This site on 50S ribosomal protein L22, from an unclassified Mycoplasmatales organism, poses a mixed chemical problem. A binder has to satisfy the backbone hydrogen bonds of an exposed strand edge, cover the hydrophobic side chains between that strand and a helix, and accommodate a rim rich in lysine.

The target, possibly one domain of the protein: MESIIIKSSQIAISPQKLNLVAEIVRSTKEKGLYHSLKILSFLPKKGGRILFKLLQGVTKSLEKQKIENVYLRKIEINQGKVQKNIMYRAKGRADKIRKRYSLVKLYLTYA

The starting design, a 75-residue minibinder: GPVHAYVLLPFKPKKSKPKEFPGFEIYVRLKRPSRKLARLIKEIIEELSKLAGPVTLYFELESEEDLEEMARELQ

Modelled complex:
């Protein structure tokens, strides 16, 4: 079985937020990637835009090559790096600010 | 079987804005070279390069000869 895995690391969105949108992709992928794209296009969320752009790149490529037998088997969202920043505040207080990044993996199969 | 990886650096993106995708890694497992999949992979790299900086391509093929054939198809 031929497979293609597309991974993007260190996306500036929390894994929790991105995974909520990825679950929409998982629940709709049986109806095809184009159906998932349409739903993502209506989501007023950063995660929707991020996954839309990623999946659109894949579907455009499939259209150009007229390939019909590539399927999204799985989408994984994992935690990437955690960036720790310090915000200096009045009276000598310092707050730690944590920025969480995501990893996205698309698992495609070619039948 | 042996695993070989090639690194394909994309052309510089035309957009100068901050990138949501710092880069992409594409892992491809094939039993045999395929011109159809090579063309698809080239298109995926082109489209993803519009969104990000570097796109790195890794292949897993059964032999070094097959890997060289696939690499030629990608050039």
């Amino acid at each position: 079985m031929e497979s293609i895995i597309i991974k993007s690391s260190q996306i500036a969105i929390s894994p929790q937020k991105l995974n909520l949108v990825a679950e929409i992709v998982r629940s709709t992928k049986e109806k095809g990637l184009y159906h998932s794209l349409k739903i993502l296009s209506f989501l007023p969320k950063k995660g929707g835009r991020i996954l839309f752009k990623l999946l659109q790149g894949v579907t455009k490529s499939l259209e150009k090559q007229k390939i019909e037998n590539v399927y999204l088997r799985k989408i994984e969202i994992n935690q990437g790096k955690v960036q720790k920043n310090i915000m200096y505040r009045a009276k000598g207080r310092a707050d730690k600010i944590r920025k969480r990044y995501s990893l996205v993996k698309l698992y495609l199969t070619y039948a | 079987g042996p695993v070989h990886a090639y690194v394909l650096l994309p052309f510089k993106p035309k957009k100068s804005k901050p990138k949501e995708f710092p880069g992409f890694e594409i892992y491809v497992r094939l039993k045999r070279p395929s011109r159809k999949l090579a063309r698809l992979i080239k298109e995926i790299i082109e489209e993803l390069s519009k969104l990000a900086g570097p796109v790195t391509l890794y292949f897993e093929l059964e032999s070094e000869e097959d890997l060289e054939e696939m690499a030629r198809e990608l050039q």

All structures and outcomes here are computed, and no measured affinity supports them.

The binder's second strand pairs with target Ser3, Ile5 and Lys7. Its first helix lies along the target's helix from Lys53 to Lys64, and binder Glu20 and Phe21 reach from a loop toward target Arg49 and Ile50. Mutations always refer to the binder.

## Trial 1: Positions 20, 37 and 40

For the E20D/L37V/L40S variant, the predicted strength of binding shrinks sharply, and no reliable bound arrangement emerges. In the starting design, binder Leu37 rests against target Tyr110, and Leu40 against target Ser61, Leu62 and Ile67. Shortening both helix residues plausibly uncovers this patch, though the loop mutation may contribute.

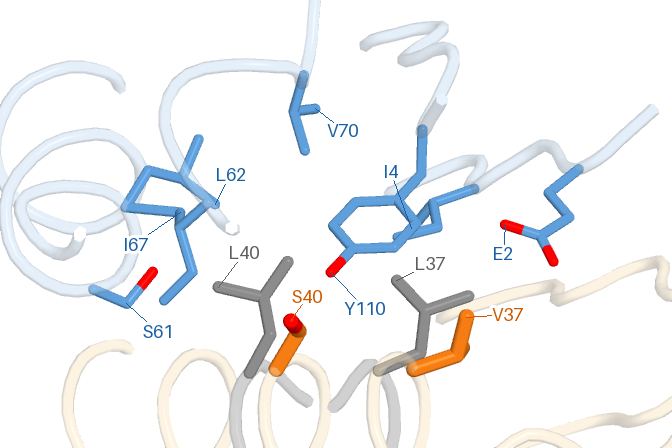
L40S and L37V near target Leu62, Ile67 and Tyr110, with old side chains gray, new ones orange and target residues blue. Each close-up shows one of several predicted models, with close polar atoms joined by dashes; the description keeps to bonds found in a majority of the models.

## Trial 2: Positions 28, 30 and 40

The binder with V28T/L30I/L40S is predicted to bind less avidly than the starting design. The two strand replacements keep their contacts, but binder Ser40 gives up target Ser61, Leu62 and Ile67 for Gln65, and the binder helix loses its backbone hydrogen bonds to Ser61. Serine seems too small to seat the helix.

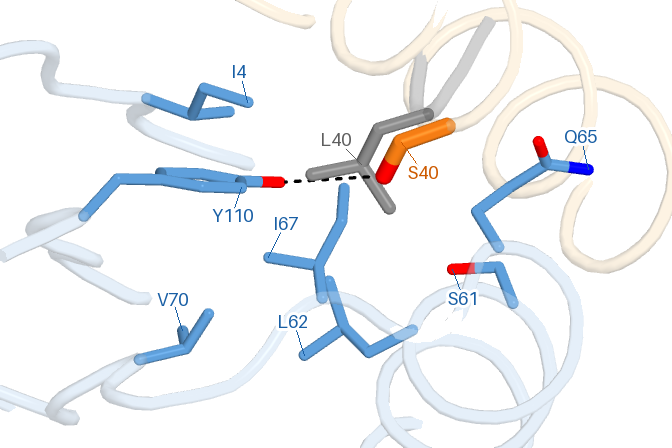
L40S with target Ser61, Leu62, Gln65 and Ile67.

## Trial 3: Positions 27, 37 and 43

One would expect the Y27S/L37F/E43S variant to bind about as tightly as the starting design. Binder Phe37 extends beyond target Tyr110 to Glu2 and Ile4, while Ser27 keeps the strand pairing but loses side-chain contact with target Ile5. Binder Ser43 trades a salt bridge with target Lys64 for a side-chain hydrogen bond to Ser61. Gains and losses may cancel.

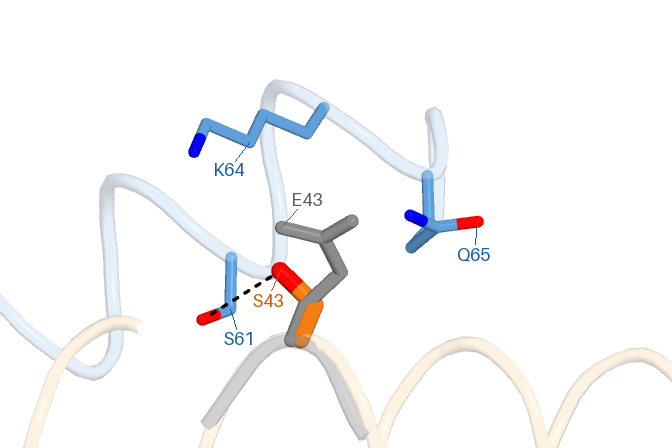
E43S with target Ser61, Lys64 and Gln65.

## Trial 4: Positions 28, 43 and 47

For V28T/E43L/E47K, predicted binding weakens greatly, leaving no dependable model of the complex. Both binder glutamates that paired with target Lys64 are gone, and a lysine enters beside target Lys60 and Lys64. Repulsion is a reasonable but untested explanation.

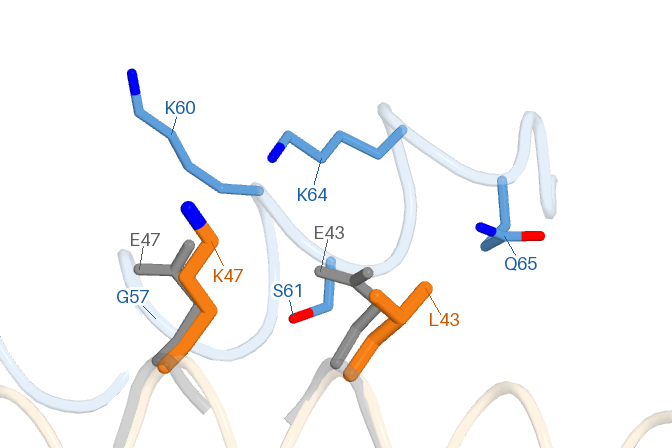
E47K and E43L with target Lys60, Ser61 and Lys64.

## Trial 5: Positions 25, 27 and 39

The binder with E25D/Y27R/R39K should, by prediction, bind about as avidly as the starting design. Binder Asp25 loses the salt bridge to target Lys7, and Arg27 the side-chain contact with target Ile5, yet both keep their backbone hydrogen bonds, which appear to matter more. The bridge from binder Glu47 to target Lys64 also lapses.

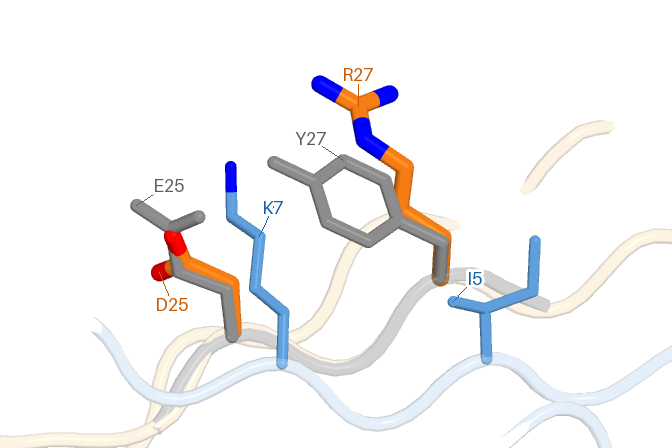
Y27R and E25D with target Ile5 and Lys7.

## Trial 6: Positions 23, 30 and 37

One would expect G23S/L30A/L37F to bind more tightly, and it becomes the best design so far, with all three mutations carried forward. Binder Ser23 and Ala30 keep their predecessors' contacts, while Phe37 spans target Glu2, Ile4 and Tyr110. Binder Leu40 now reaches Tyr110 and Ile41 reaches Ile4, although Ile26 and Val28 lose contact. The ring may consolidate a hydrophobic cluster, but it brought no net gain in trial 3, so its companions may matter.

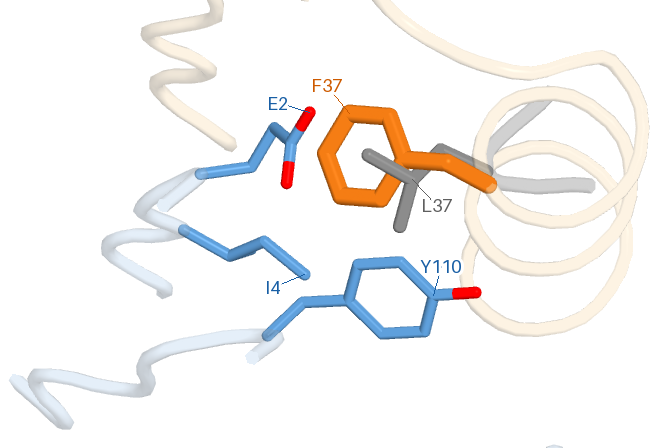
L37F with target Glu2, Ile4 and Tyr110.

## Trial 7: Positions 25, 43 and 51

For E25S/E43K/L51W, the predicted strength of binding persists. Binder Lys43 puts positive charge near target Lys64, and Glu20 loses its salt bridges. In possible compensation, binder Trp51 covers target Leu54 as well as Lys53, and Ser23 pairs with target Ser9. An acid at position 43 looks dispensable.

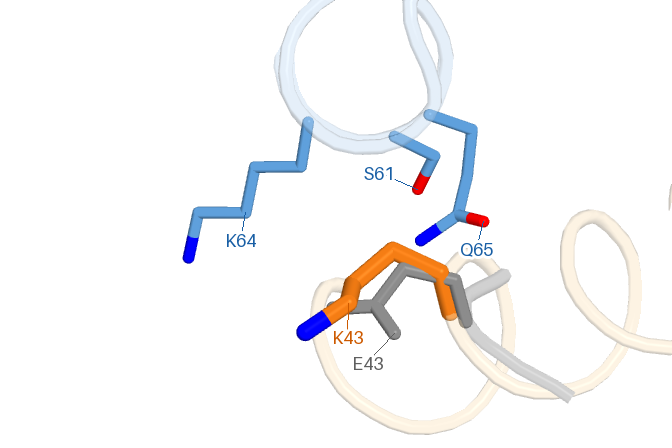
E43K with target Ser61, Lys64 and Gln65.

## Trial 8: Positions 24, 27 and 33

The binder with F24P/Y27D/P33I is predicted to bind far less avidly than the best design so far, and cannot be placed with any certainty. Binder Phe24 had covered target Ile6, Ser8 and Leu54. Proline removes that ring and a backbone NH, so it may disrupt the pairing strand, while aspartate at 27 is also a poor strand former.

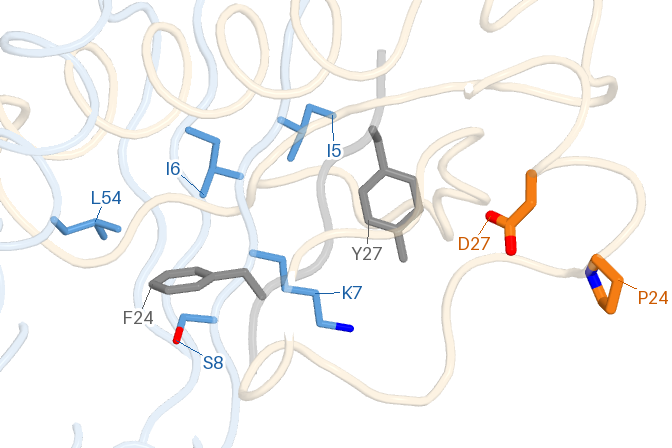
Y27D and F24P, laid onto the earlier design's pose, with target Ile5, Ile6, Lys7 and Leu54.

## Trial 9: Positions 29, 36 and 43

One would expect R29L/K36W/E43N to bind more weakly than the best design so far. Binder Leu29 preserves the strand pairing, but Trp36 loses Lys36's contact with target Ile67 and bonds through its backbone to Gln65. Binder Asn43 has neither the hydrogen bond to target Ser61 nor the bridge to Lys64, and Leu40 leaves target Leu62. The helix may sit less well.

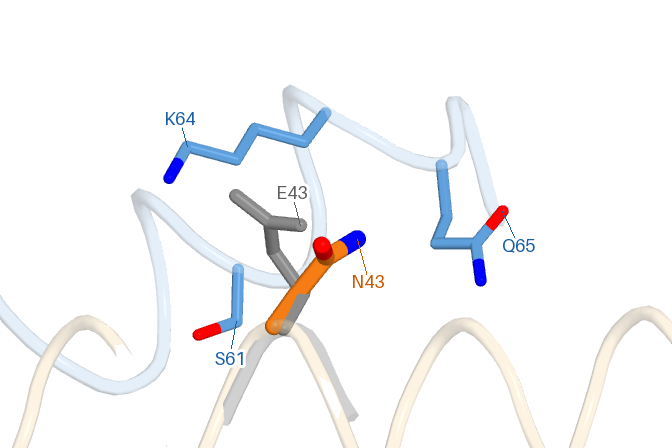
E43N with target Ser61, Lys64 and Gln65.

## Trial 10: Positions 37, 40 and 43

For F37N/L40A/E43S, predicted binding falls steeply. Binder Asn37 hydrogen-bonds to target Tyr110 but abandons Ile4, and Ala40 only grazes target Leu62, Ile67 and Tyr110. Since E43S was tolerated in trial 3, the lost hydrophobic bulk is the likelier cause.

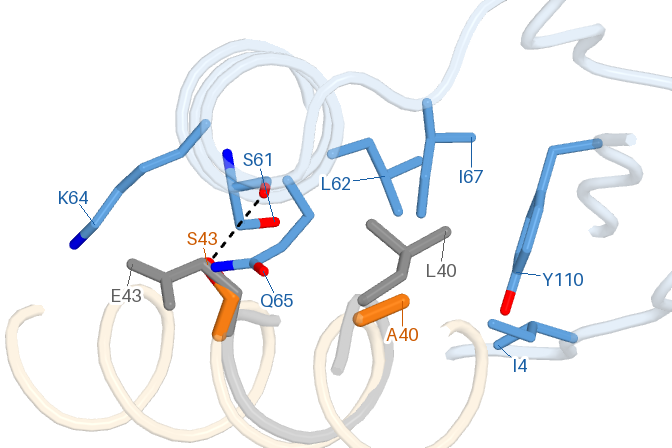
L40A and E43S with target Ser61, Leu62, Lys64 and Ile67.

## Trial 11: Positions 39, 44 and 50

The R39Y/I44V/K50M binder is predicted to bind less avidly than the best design so far. Binder Tyr39 leans on target Gln65, Val44 keeps the backbone bond to target Ser61, and Met50 removes a positive charge near target Lys64. These changes look harmless, and only lost contacts elsewhere, including binder Leu40 with target Tyr110, hint at a cause.

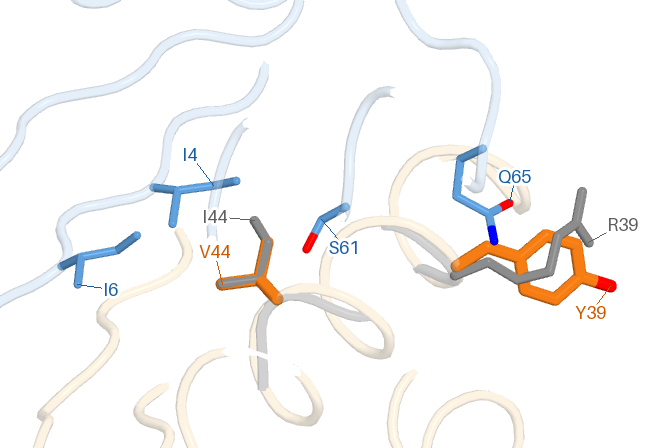
I44V and R39Y with target Ile4, Ile6, Ser61 and Gln65.

## Trial 12: Positions 30, 41 and 47

One would expect A30K/I41M/E47Y to bind much more weakly. Binder Tyr47 hydrogen-bonds to the backbone of target Lys53 but forfeits Lys60 and the Lys64 bridge. Binder Lys30 slips away from target Glu2, while Met41 stays on target Ile4. Together with trial 4, this suggests that glutamate suits position 47, though trial 5 lost the bridge without penalty, so fit may count alongside charge.

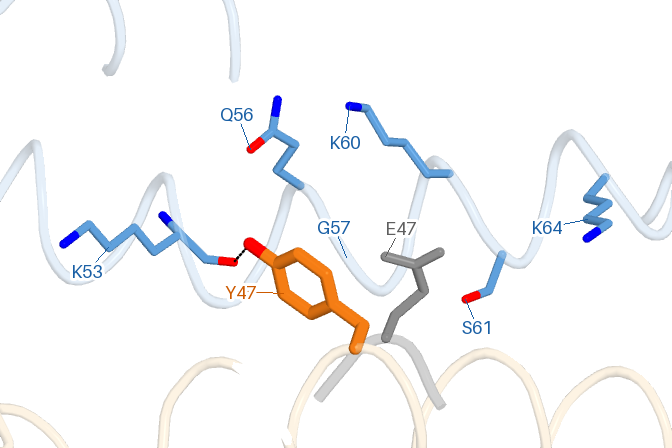
E47Y with target Lys53, Gly57, Lys60 and Lys64.

## Trial 13: Positions 20, 32 and 39

For E20D/R32P/R39H, predicted binding holds steady. Binder Asp20 retains the salt bridges with target Arg49 and Lys53 and adds contact with Ile50, while positions 32 and 39 remain peripheral. The shorter acid appears sufficient, which points to the helix mutations as the trouble in trial 1.

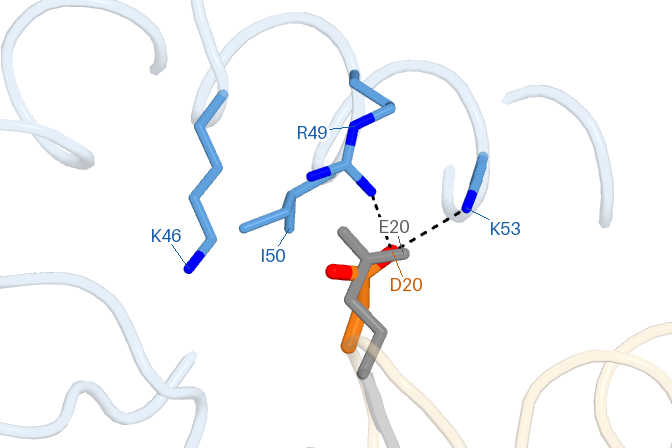
E20D with target Arg49, Ile50 and Lys53.

## Trial 14: Positions 39, 44 and 51

The binder with R39H/I44Y/L51D is expected to bind less avidly, despite new contacts. Binder Tyr44 reaches target Ile6, Gly57 and Val58, Asp51 bridges to target Lys53, and His39 meets target Gln65. However, binder residues 43 and 44 lose their backbone bonds to target Ser61, and Glu47 its bridge to Lys64. The large ring may displace the helix.

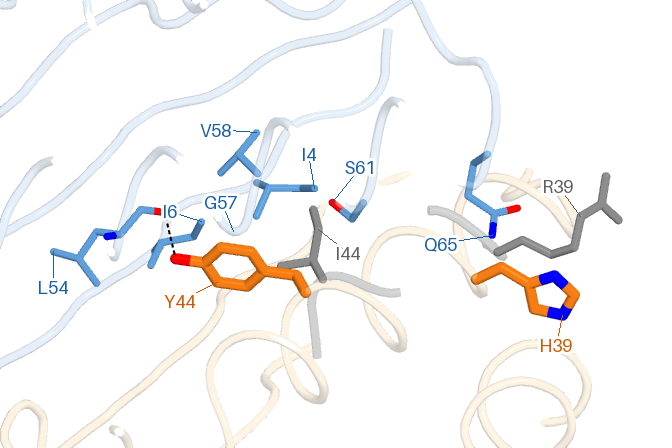
I44Y and R39H with target Ile6, Gly57, Val58 and Gln65.

## Trial 15: Positions 24, 36 and 40

One would expect F24M/K36I/L40Q to bind about as tightly as the best design so far. Binder Met24 still covers target Ser8 and Leu54, and Ile36 stays against target Ile67. Binder Gln40 retains target Ile67 and Tyr110 and hydrogen-bonds to Ser61. Given the serine and alanine results, position 40 seems to need length more than strict hydrophobicity.

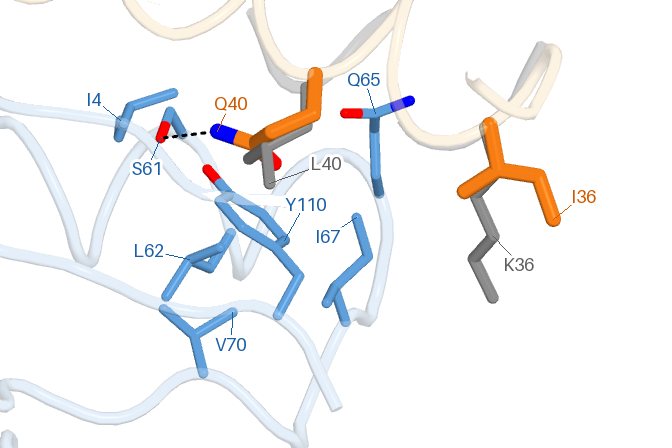
L40Q and K36I with target Ser61, Ile67 and Tyr110.

## Trial 16: Positions 20, 33 and 37

For E20Q/P33S/F37V, the predicted strength of binding shrinks. Neutral binder Gln20 touches target Ile50 but cannot form the salt bridges, Ser33 sits clear of the target, and Val37 falls short of target Ile4. Trial 7 lost the same bridges without a net cost, so the smaller residue at 37 may matter more.

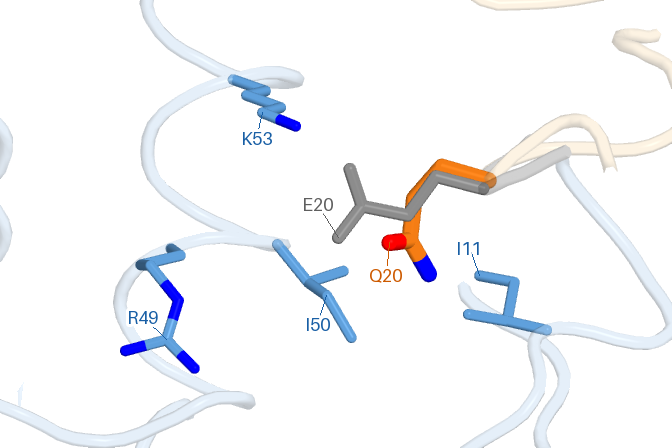
E20Q with target Arg49, Ile50 and Lys53.

## Trial 17: Positions 25, 43 and 48

The binder with E25R/E43S/L48I is predicted to bind about as avidly as the best design so far. Binder Arg25 keeps the backbone pairing with target Lys7, Ser43 stays on target Ser61 without the Lys64 bridge, and Ile48 withdraws from target Ile6. New hydrogen bonds from binder Ser23 to target Ser9 may offset the losses.

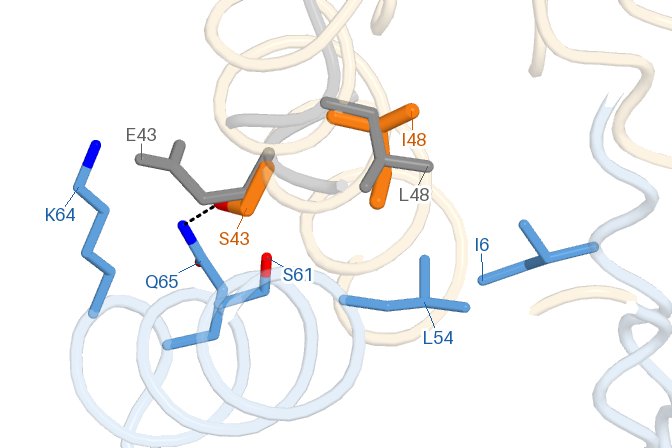
E43S and L48I with target Ile6, Leu54, Ser61 and Lys64.

## Trial 18: Positions 27, 31 and 43

One would expect Y27S/K31S/E43S to bind more tightly, and it is carried forward as the best design so far. Binder Ser27 keeps only the backbone pairing with target Ile5, Ser31 brushes target Glu2, and Ser43 exchanges the Lys64 bridge for a side-chain hydrogen bond to target Ser61. That bond may help, but Y27S and E43S also appeared in the neutral trial 3, and the contacts do not fully explain the gain.

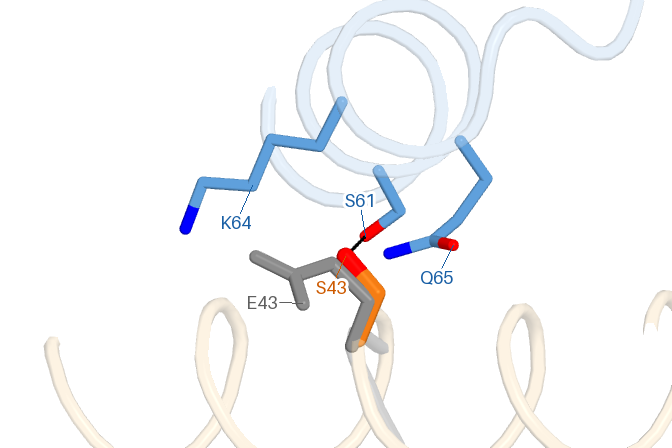
E43S with target Ser61, Lys64 and Gln65.

## Trial 19: Positions 12, 36 and 54

For K12P/K36R/P54E, predicted binding is essentially unchanged, and the mutations are not kept. Binder loop positions 12 and 54 lie away from the interface, and Arg36 rests on target Ile67 as lysine did.

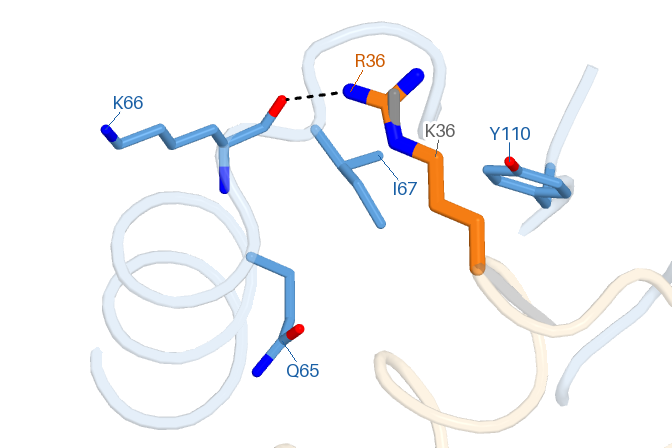
K36R with target Gln65, Ile67 and Tyr110.

## What the target wants

The best design overall comes from trial 18 and carries G23S/Y27S/L30A/K31S/L37F/E43S. It is predicted to bind more tightly than the start, with a confidently modelled interface.

Its sequence: GPVHAYVLLPFKPKKSKPKEFPSFEISVRASRPSRKFARLIKSIIEELSKLAGPVTLYFELESEEDLEEMARELQ

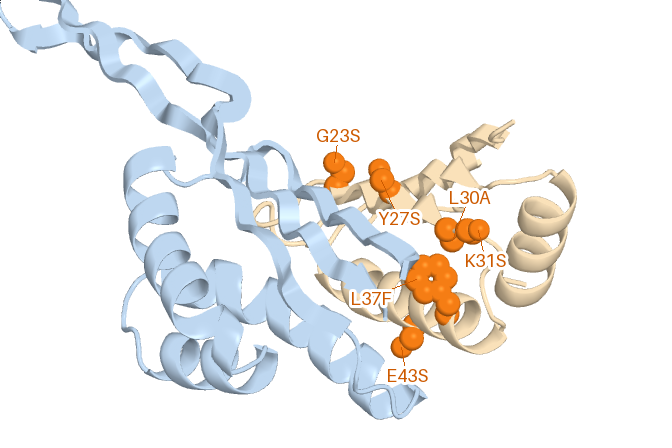
The final complex, with the target pale blue, the binder pale orange and side chains that differ from the start as orange spheres.

No mutation was tested alone, so these preferences are inferences. The predictions favor a binder strand whose residues 25, 27 and 29 pair with target Lys7, Ile5 and Ser3, with considerable freedom in their side chains. Binder position 24 accepts phenylalanine or methionine over target Leu54, and an acid at 20 complements target Arg49 and Lys53.

On the binder helix, they favor phenylalanine at 37 against target Ile4 and Tyr110, and leucine or glutamine at 40 against target Ile67. Serine at 43 and isoleucine at 44 suit target Ser61, while glutamate at 47 suits target Lys60 and Lys64. They argue against small residues at 37 or 40, replacing Ile44 or Glu47, and proline at 24. Extra hydrogen bonds or salt bridges do not appear to make up for a poorly seated helix.